Side-chain changes in a minibinder against a Cupin 2 conserved barrel domain protein

The target was the Cupin 2 conserved barrel domain protein from Desulfovibrionaceae.

Target sequence: MAGERPYFIQRRTVVAETPRLRVAEMTLGPGEHVPLHKHSRASDVFYCLAGRLRLVAGQPGERDGEEAVLAPGESFSVAAGRPHMAVNDGADTCRYLLVQHGETIDYVPLGENEEA

Starting binder sequence: SFMDLVDLLFDILEEFAEELKGKFKFDFEEIKEFVKELVGKKSKEIVIDFLLALIEIFEEFLDLYKKGEGSDEELEKDFAEKLEKLKEEFKKQ

Predicted structure:
Amino acid sequence: MAGERPYFIQRRTVVAETPRLRVAEMTLGPGEHVPLHKHSRASDVFYCLAGRLRLVAGQPGERDGEEAVLAPGESFSVAAGRPHMAVNDGADTCRYLLVQHGETIDYVPLGENEEA
Amino acid sequence: SFMDLVDLLFDILEEFAEELKGKFKFDFEEIKEFVKELVGKKSKEIVIDFLLALIEIFEEFLDLYKKGEGSDEELEKDFAEKLEKLKEEFKKQ
């Protein structure tokens, strides 16, 4: 259940992986997103390679919510356990590196799942 | 920050080296000094491209080592040659 990927994006390529680290190159077409989720014991670093990427961290309605829009060369970090989502709301394809690090790397969906 | 990303990419390289259980000496301080020089002279894209390419060379090295292909000395020589070629390529960019 928790390991199922409930989202559709243009491409995800794992560049390197160890038990405590994963580097992936993510490609989101216009309007694609990674829905709200969290990693229980891992942190994320997002580094934009091309296009633009909108990151939203925190639960919907949370007073301490954060939002960032990354241009190429900009980064954003999400602490372990903090809900977040990633959105390409631009007109061009977005590419970014996702570096995940921690004790273990899980995926816990928190929003409505996209069912086929 | 950008330097946090660089540090995390180095953590991956160090974990690959630990899988080799200390059989090979990799001079990570020399590589870190080279990356520091790149950061001061080159774009962030060039620095990241170098680190990703280096990760690929390490992955290939680890894969060959696990398969038992070639002697340890041959593998170490091959890695050193690929590393030097990579450093030269990125000095020129």

All structures and binding effects described here were predicted by computation, and none is an experimental observation.

Round 1. After L5E/F16R, the binder showed a predicted loss in affinity relative to the starting design, which remained the running best. In binder helix 1, L5 had rested against target Y47 and V99, and F16 against target T18. The variant could not be placed reliably, so its contacts were unknown. Burying a carboxylate against nonpolar side chains was a plausible cost, although the new arginine may also have contributed.

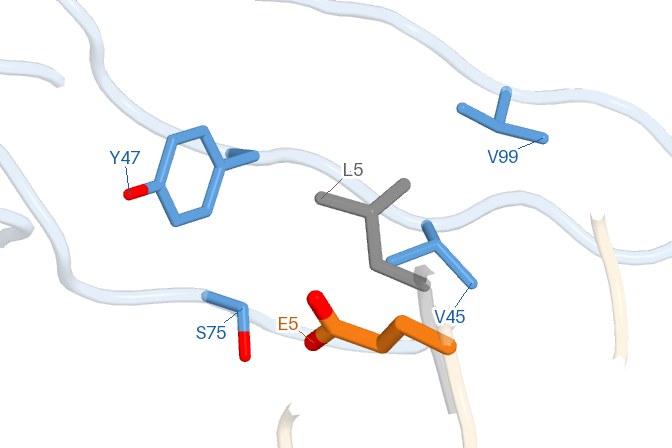
L5E, with the variant laid onto the earlier pose, showing the old side chain in gray, the new one in orange and target V45, Y47, S75 and V99 in blue. The close-ups each come from a single predicted structure, whose polar contacts are dashed; the text counts only contacts that most of the models share.

Round 2. As for E15W/I55D, the binder ended up binding worse in the model. Binder E15, on helix 1, had formed a hydrogen bond with target T18 and a salt bridge with target R20, while binder I55, on helix 3, had grazed target A16. No dependable pose emerged. Tryptophan could not supply the negative charge, and aspartate may have been a poor neighbor for the alanine methyl group.

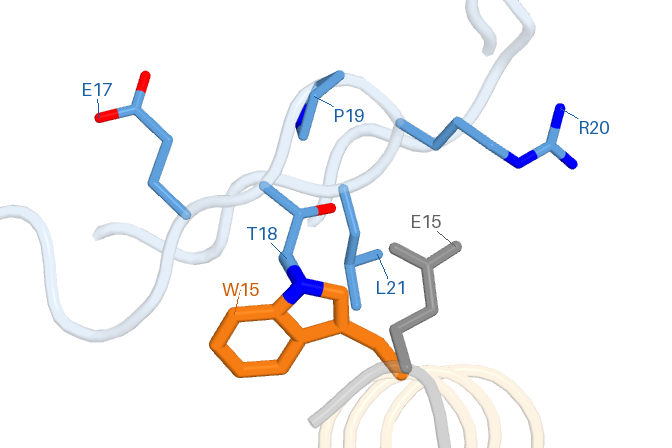
E15W beside target E17, T18, P19, R20 and L21.

Round 3. With L5M/E15Q, predicted binding suffered. Both changes were conservative: methionine preserved the nonpolar character of the leucine facing target Y47 and V99, and glutamine could in principle still hydrogen-bond to target T18. Even so, the binder's placement became uncertain. The loss of charge opposite target R20, or the greater flexibility of methionine, could have been responsible.

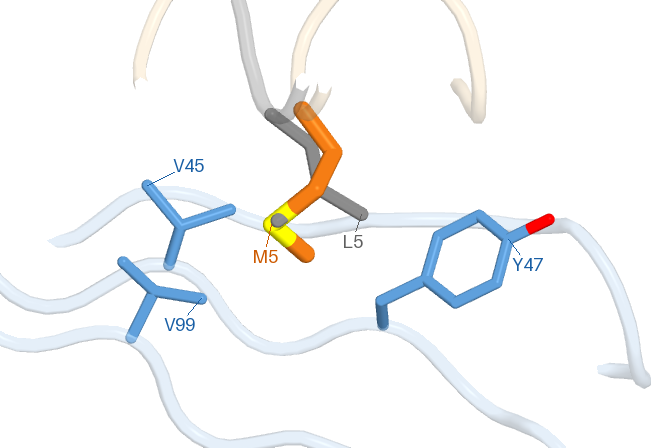
L5M with target V45, Y47 and V99.

Round 4. The changes F2Y/E15H were made to the binder, and the computed outcome for binding was a decline. Binder F2, at the start of helix 1, had lain against target Y47, and tyrosine added a hydroxyl to that ring. Histidine removed the carboxylate that had engaged target T18 and R20. Without a trustworthy pose, neither change could be tied to a specific defect.

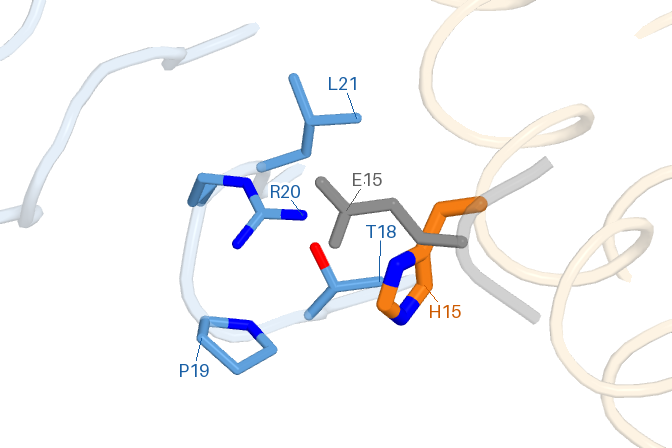
E15H near target T18, P19, R20 and L21, with the variant superimposed on the earlier pose.

Round 5. The prediction for E15D/L52F was a probable loss in affinity. Aspartate retained the charge of binder E15 but shortened its reach toward target T18 and R20. Phenylalanine enlarged binder L52, which had met target L97 from helix 3. The new contacts were unresolved, so insufficient reach and excess bulk both remained possible explanations.

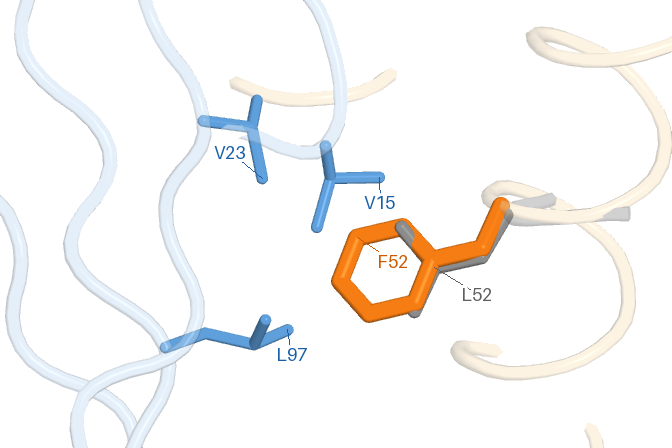
L52F near target V15, V23 and L97, with the variant laid onto the earlier pose.

Round 6. L8K/K44M made predicted binding little different. Binder L8, on helix 1, had contacted target V99 and H101, whereas K8 lay against target V45 in a shifted pose. On helix 3, binder K44 had only brushed target Y47 and G73, but M44 packed against target Y47 and L49. Binder I12 exchanged target L21 and V23 for H101, and binder E15 lost its hydrogen bond to target T18. Meanwhile, binder E19 gained a salt bridge to target R20, and binder L52 reached target V23. Gains and losses apparently balanced, and the starting design was retained.

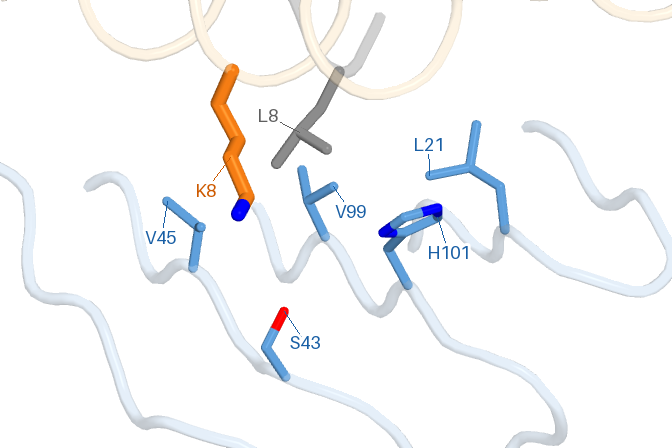
L8K among target L21, S43, V45, V99 and H101.

Round 7. After L5Y/E15I, the binder showed lower computed affinity than the running best. Tyrosine introduced a ring and a hydroxyl where leucine had met target Y47 and V99, and isoleucine could reproduce neither polar interaction with target T18 and R20. The model gave no reliable arrangement. Every variant altering binder E15 had so far fared worse, which suggested a role for the glutamate, although each had carried a second change.

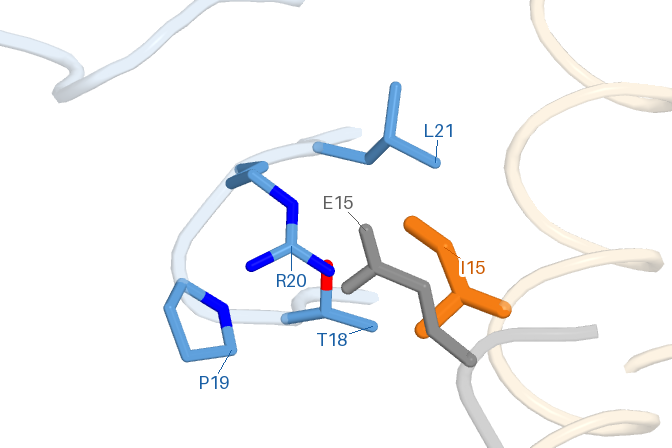
E15I near target T18, P19, R20 and L21, with the variant overlaid on the earlier pose.

Round 8. As for F16I/I55L, the binder ended up with far better predicted binding. Where binder I55 had scarcely reached target A16, L55 packed against both V15 and A16 of the target. Binder I16 only skimmed target A16 and T18, giving up the phenylalanine's firmer contact with T18, while binder I12 gained contacts with target E17 and T18. Leucine's branching farther from the backbone may have improved its reach, and removing the ring may have let helix 1 settle closer. The contributions could not be separated, and both changes entered the new running best.

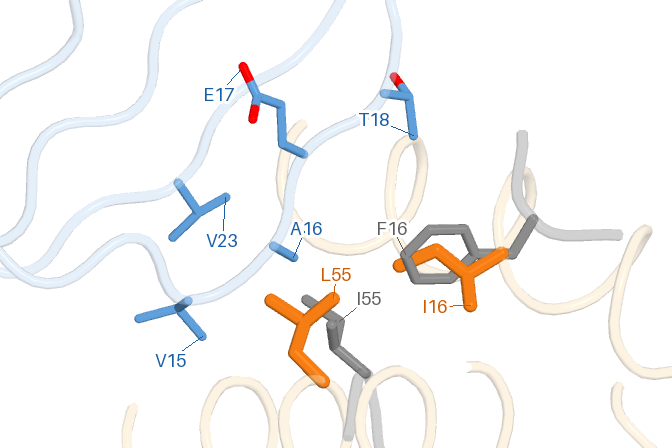
F16I/I55L with target V15, A16, E17, T18 and V23.

Round 9. In the case of L9I/L52Y, modelled binding suffered greatly. In the running best, binder L9 on helix 1 lay against target V23 and L97, and binder L52 also touched L97. The variant had no well-defined placement. Like phenylalanine in round 5, tyrosine may have been too bulky for this aliphatic patch, but the altered branching at binder position 9 was also a candidate.

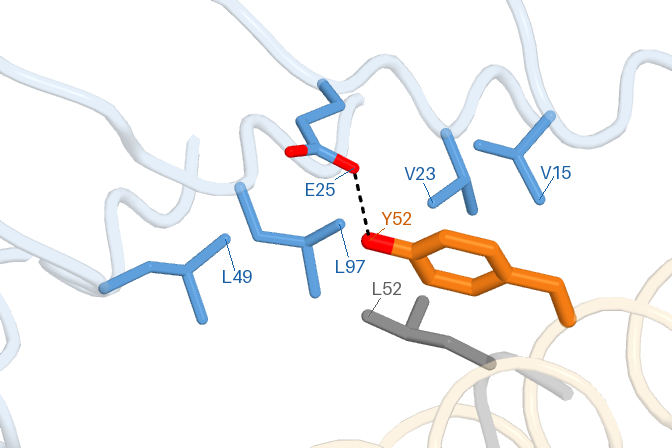
L52Y with target V15, V23, E25, L49 and L97.

Round 10. The binder received F2Y/L9I, and the predicted outcome for binding was a steep decline. The changes affected the ring facing target Y47 and the leucine facing target V23 and L97, and no credible pose showed what replaced those contacts. L9I had now appeared in two large losses, hinting that leucine's shape mattered beyond its hydrophobicity, although the change was not tested alone.

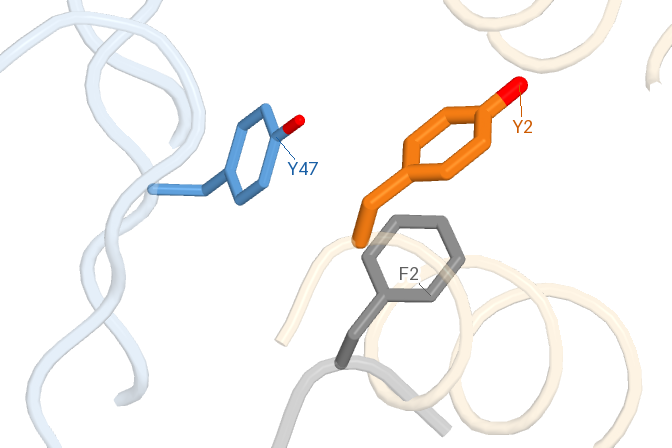
F2Y beside target Y47.

Round 11. The model's reading of I12F/E56I was a probable large loss in affinity. Binder I12, on helix 1, had nestled among target A16, E17, T18, L21 and V23, whereas binder E56, on helix 3, had made only glancing contact with target V15. The variant's position was uncertain. Crowding by a rigid ring in the closely surrounded isoleucine site was a reasonable but unproven explanation.

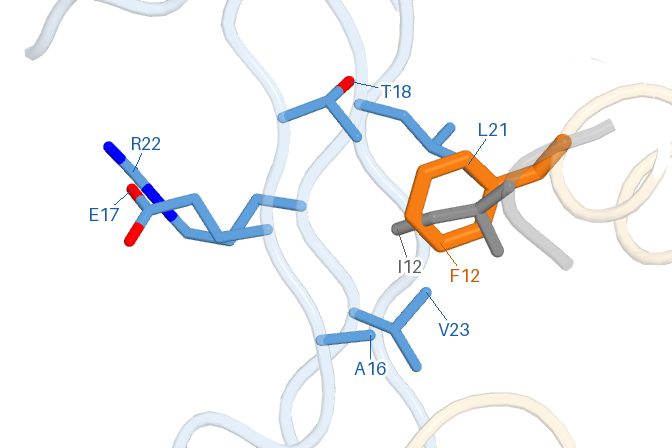
I12F among target A16, E17, T18, L21, R22 and V23.

Round 12. E15Q/E56I made predicted binding weaker. The pose shifted, and binder Q15 lay against target H101, whereas the glutamate had hydrogen-bonded to target T18. Binder I56 met target A16, and binder L9 and I12 gained target V99 and H101, respectively. However, binder L5 and L8 both lost target V99, and L8 also lost target H101. The new packing apparently failed to compensate, consistent with the glutamate having helped to hold helix 1 in register.

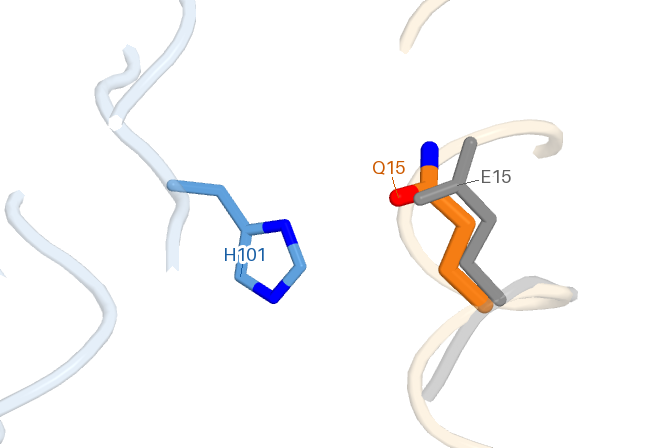
E15Q beside target H101, with the old binder laid onto the new pose.

Round 13. After L52I/E56R, the binder showed a predicted gain in affinity over the running best. Binder I52 kept the contact with target L97 and added one with target V15. Binder R56 packed against that same valine, which the glutamate had hardly touched, and formed a salt bridge with target E25. Arginine plausibly suited the site because its long aliphatic stem could cover the valine while its positive tip reached the acid. Neither change was isolated, and both were carried forward in the new running best.

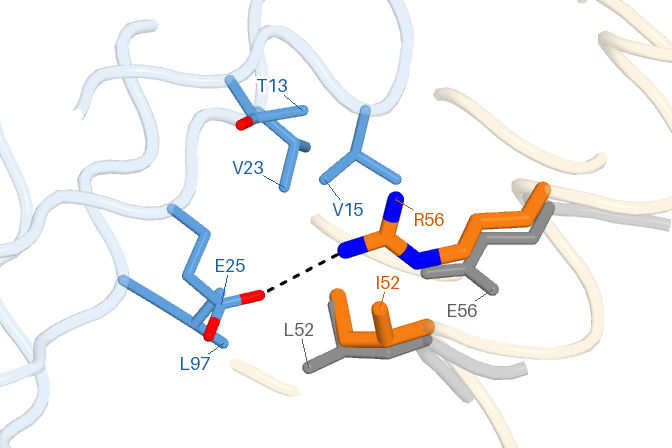
L52I/E56R with target T13, V15, V23, E25 and L97.

Round 14. As for L5F/E59N, the binder was predicted to bind about as well as before. Binder F5 retained target Y47 and V99 and added target V45 and L97. On helix 3, binder N59 preserved the glutamate's packing against target A16 and its hydrogen bond to the backbone of target E17. Elsewhere, binder L8, L9 and I12 lost target H101, V23 and A16, respectively. The ring's broader coverage may have been offset by those losses, and the pair was not kept.

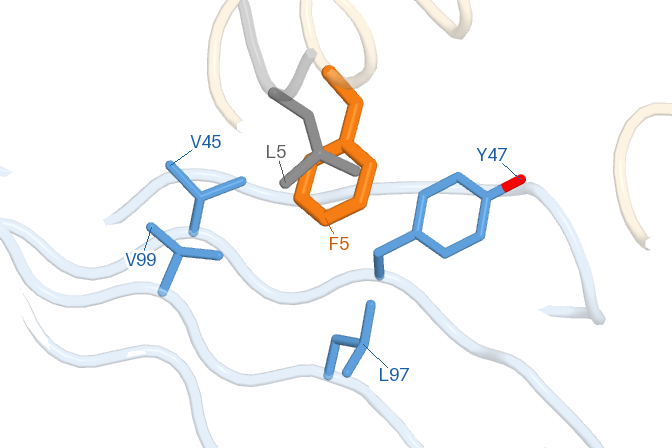
L5F among target V45, Y47, L97 and V99.

Round 15. With L5Q/E15A, computed binding suffered severely. Glutamine put a polar amide where leucine had covered target Y47 and V99, and alanine removed the group that hydrogen-bonded to target T18. Although the variant could not be positioned with confidence, the result was consistent with weakening two well-separated anchors of helix 1 at once.

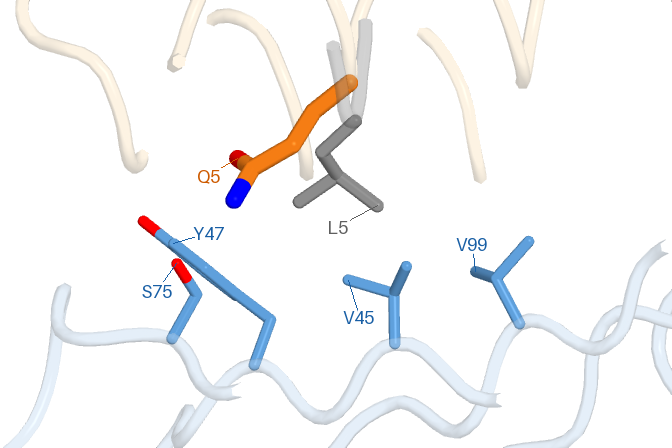
L5Q near target V45, Y47, S75 and V99, with the variant superimposed on the earlier pose.

Round 16. The changes I12V/E59N were introduced, and the modelled outcome for binding was a decline. Binder V12 still touched target L21 and V23 but no longer packed against target A16, E17 or T18. Binder N59 stayed against target A16 but lacked the hydrogen bond to the backbone of target E17. Since E59N had been tolerated with a different partner in round 14, the smaller valine was the likelier cause, although the missing hydrogen bond may have added to the loss.

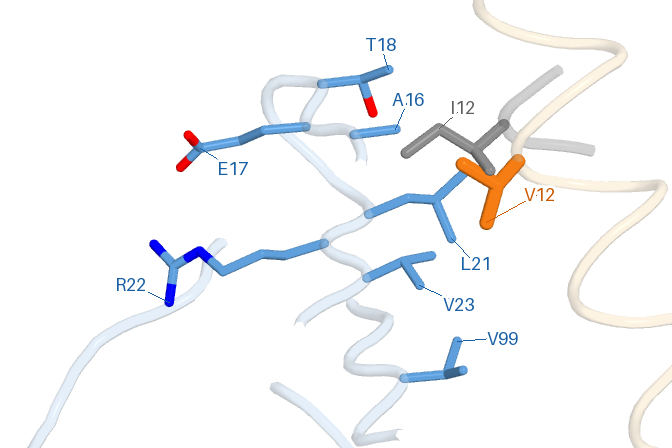
I12V with target A16, E17, T18, L21 and V23.

The best design overall was that of round 13, which carried F16I/L52I/I55L/E56R. It was predicted to bind far better than the starting design, and its interface was modelled with confidence.

Final binder sequence: SFMDLVDLLFDILEEIAEELKGKFKFDFEEIKEFVKELVGKKSKEIVIDFLIALLRIFEEFLDLYKKGEGSDEELEKDFAEKLEKLKEEFKKQ

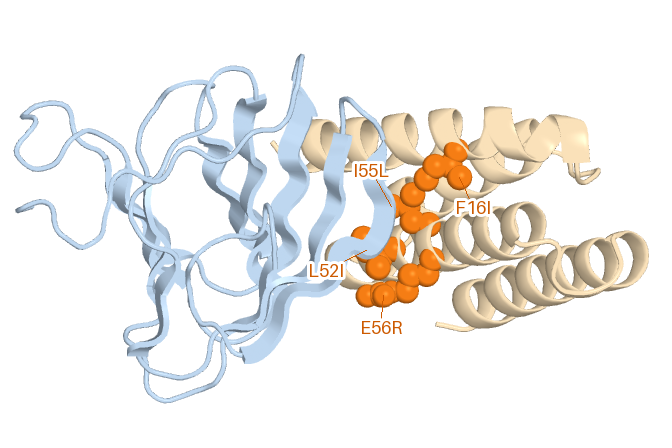
The whole final complex, with the target in pale blue, the binder in pale orange and the side chains that differ from the start as orange spheres.

Taken together, the predictions favored closely fitted aliphatic side chains laid across the target's nonpolar strand surface. On binder helix 1, F2 and L5 covered target Y47, L5 and L8 covered target V99, L9 met target V23, and I12 filled the site bounded by target A16, E17, T18, L21 and V23. On binder helix 3, I48 met target Y47, I52 bridged target V15 and L97, and L55 covered target V15 and A16. The favored polar residues had specific partners: binder E15 with target T18, binder R56 with target E25, and binder E59 with the backbone of target E17.

Because the changes came in pairs, the preferences at single positions remained inferences. Within that limit, the predictions favored keeping binder L9, I12 and E15, and a nonpolar residue such as leucine or phenylalanine at position 5. They disfavored designs with polar groups at binder position 5, a larger or smaller side chain at 12, an aromatic ring at 52, or an acid at 55.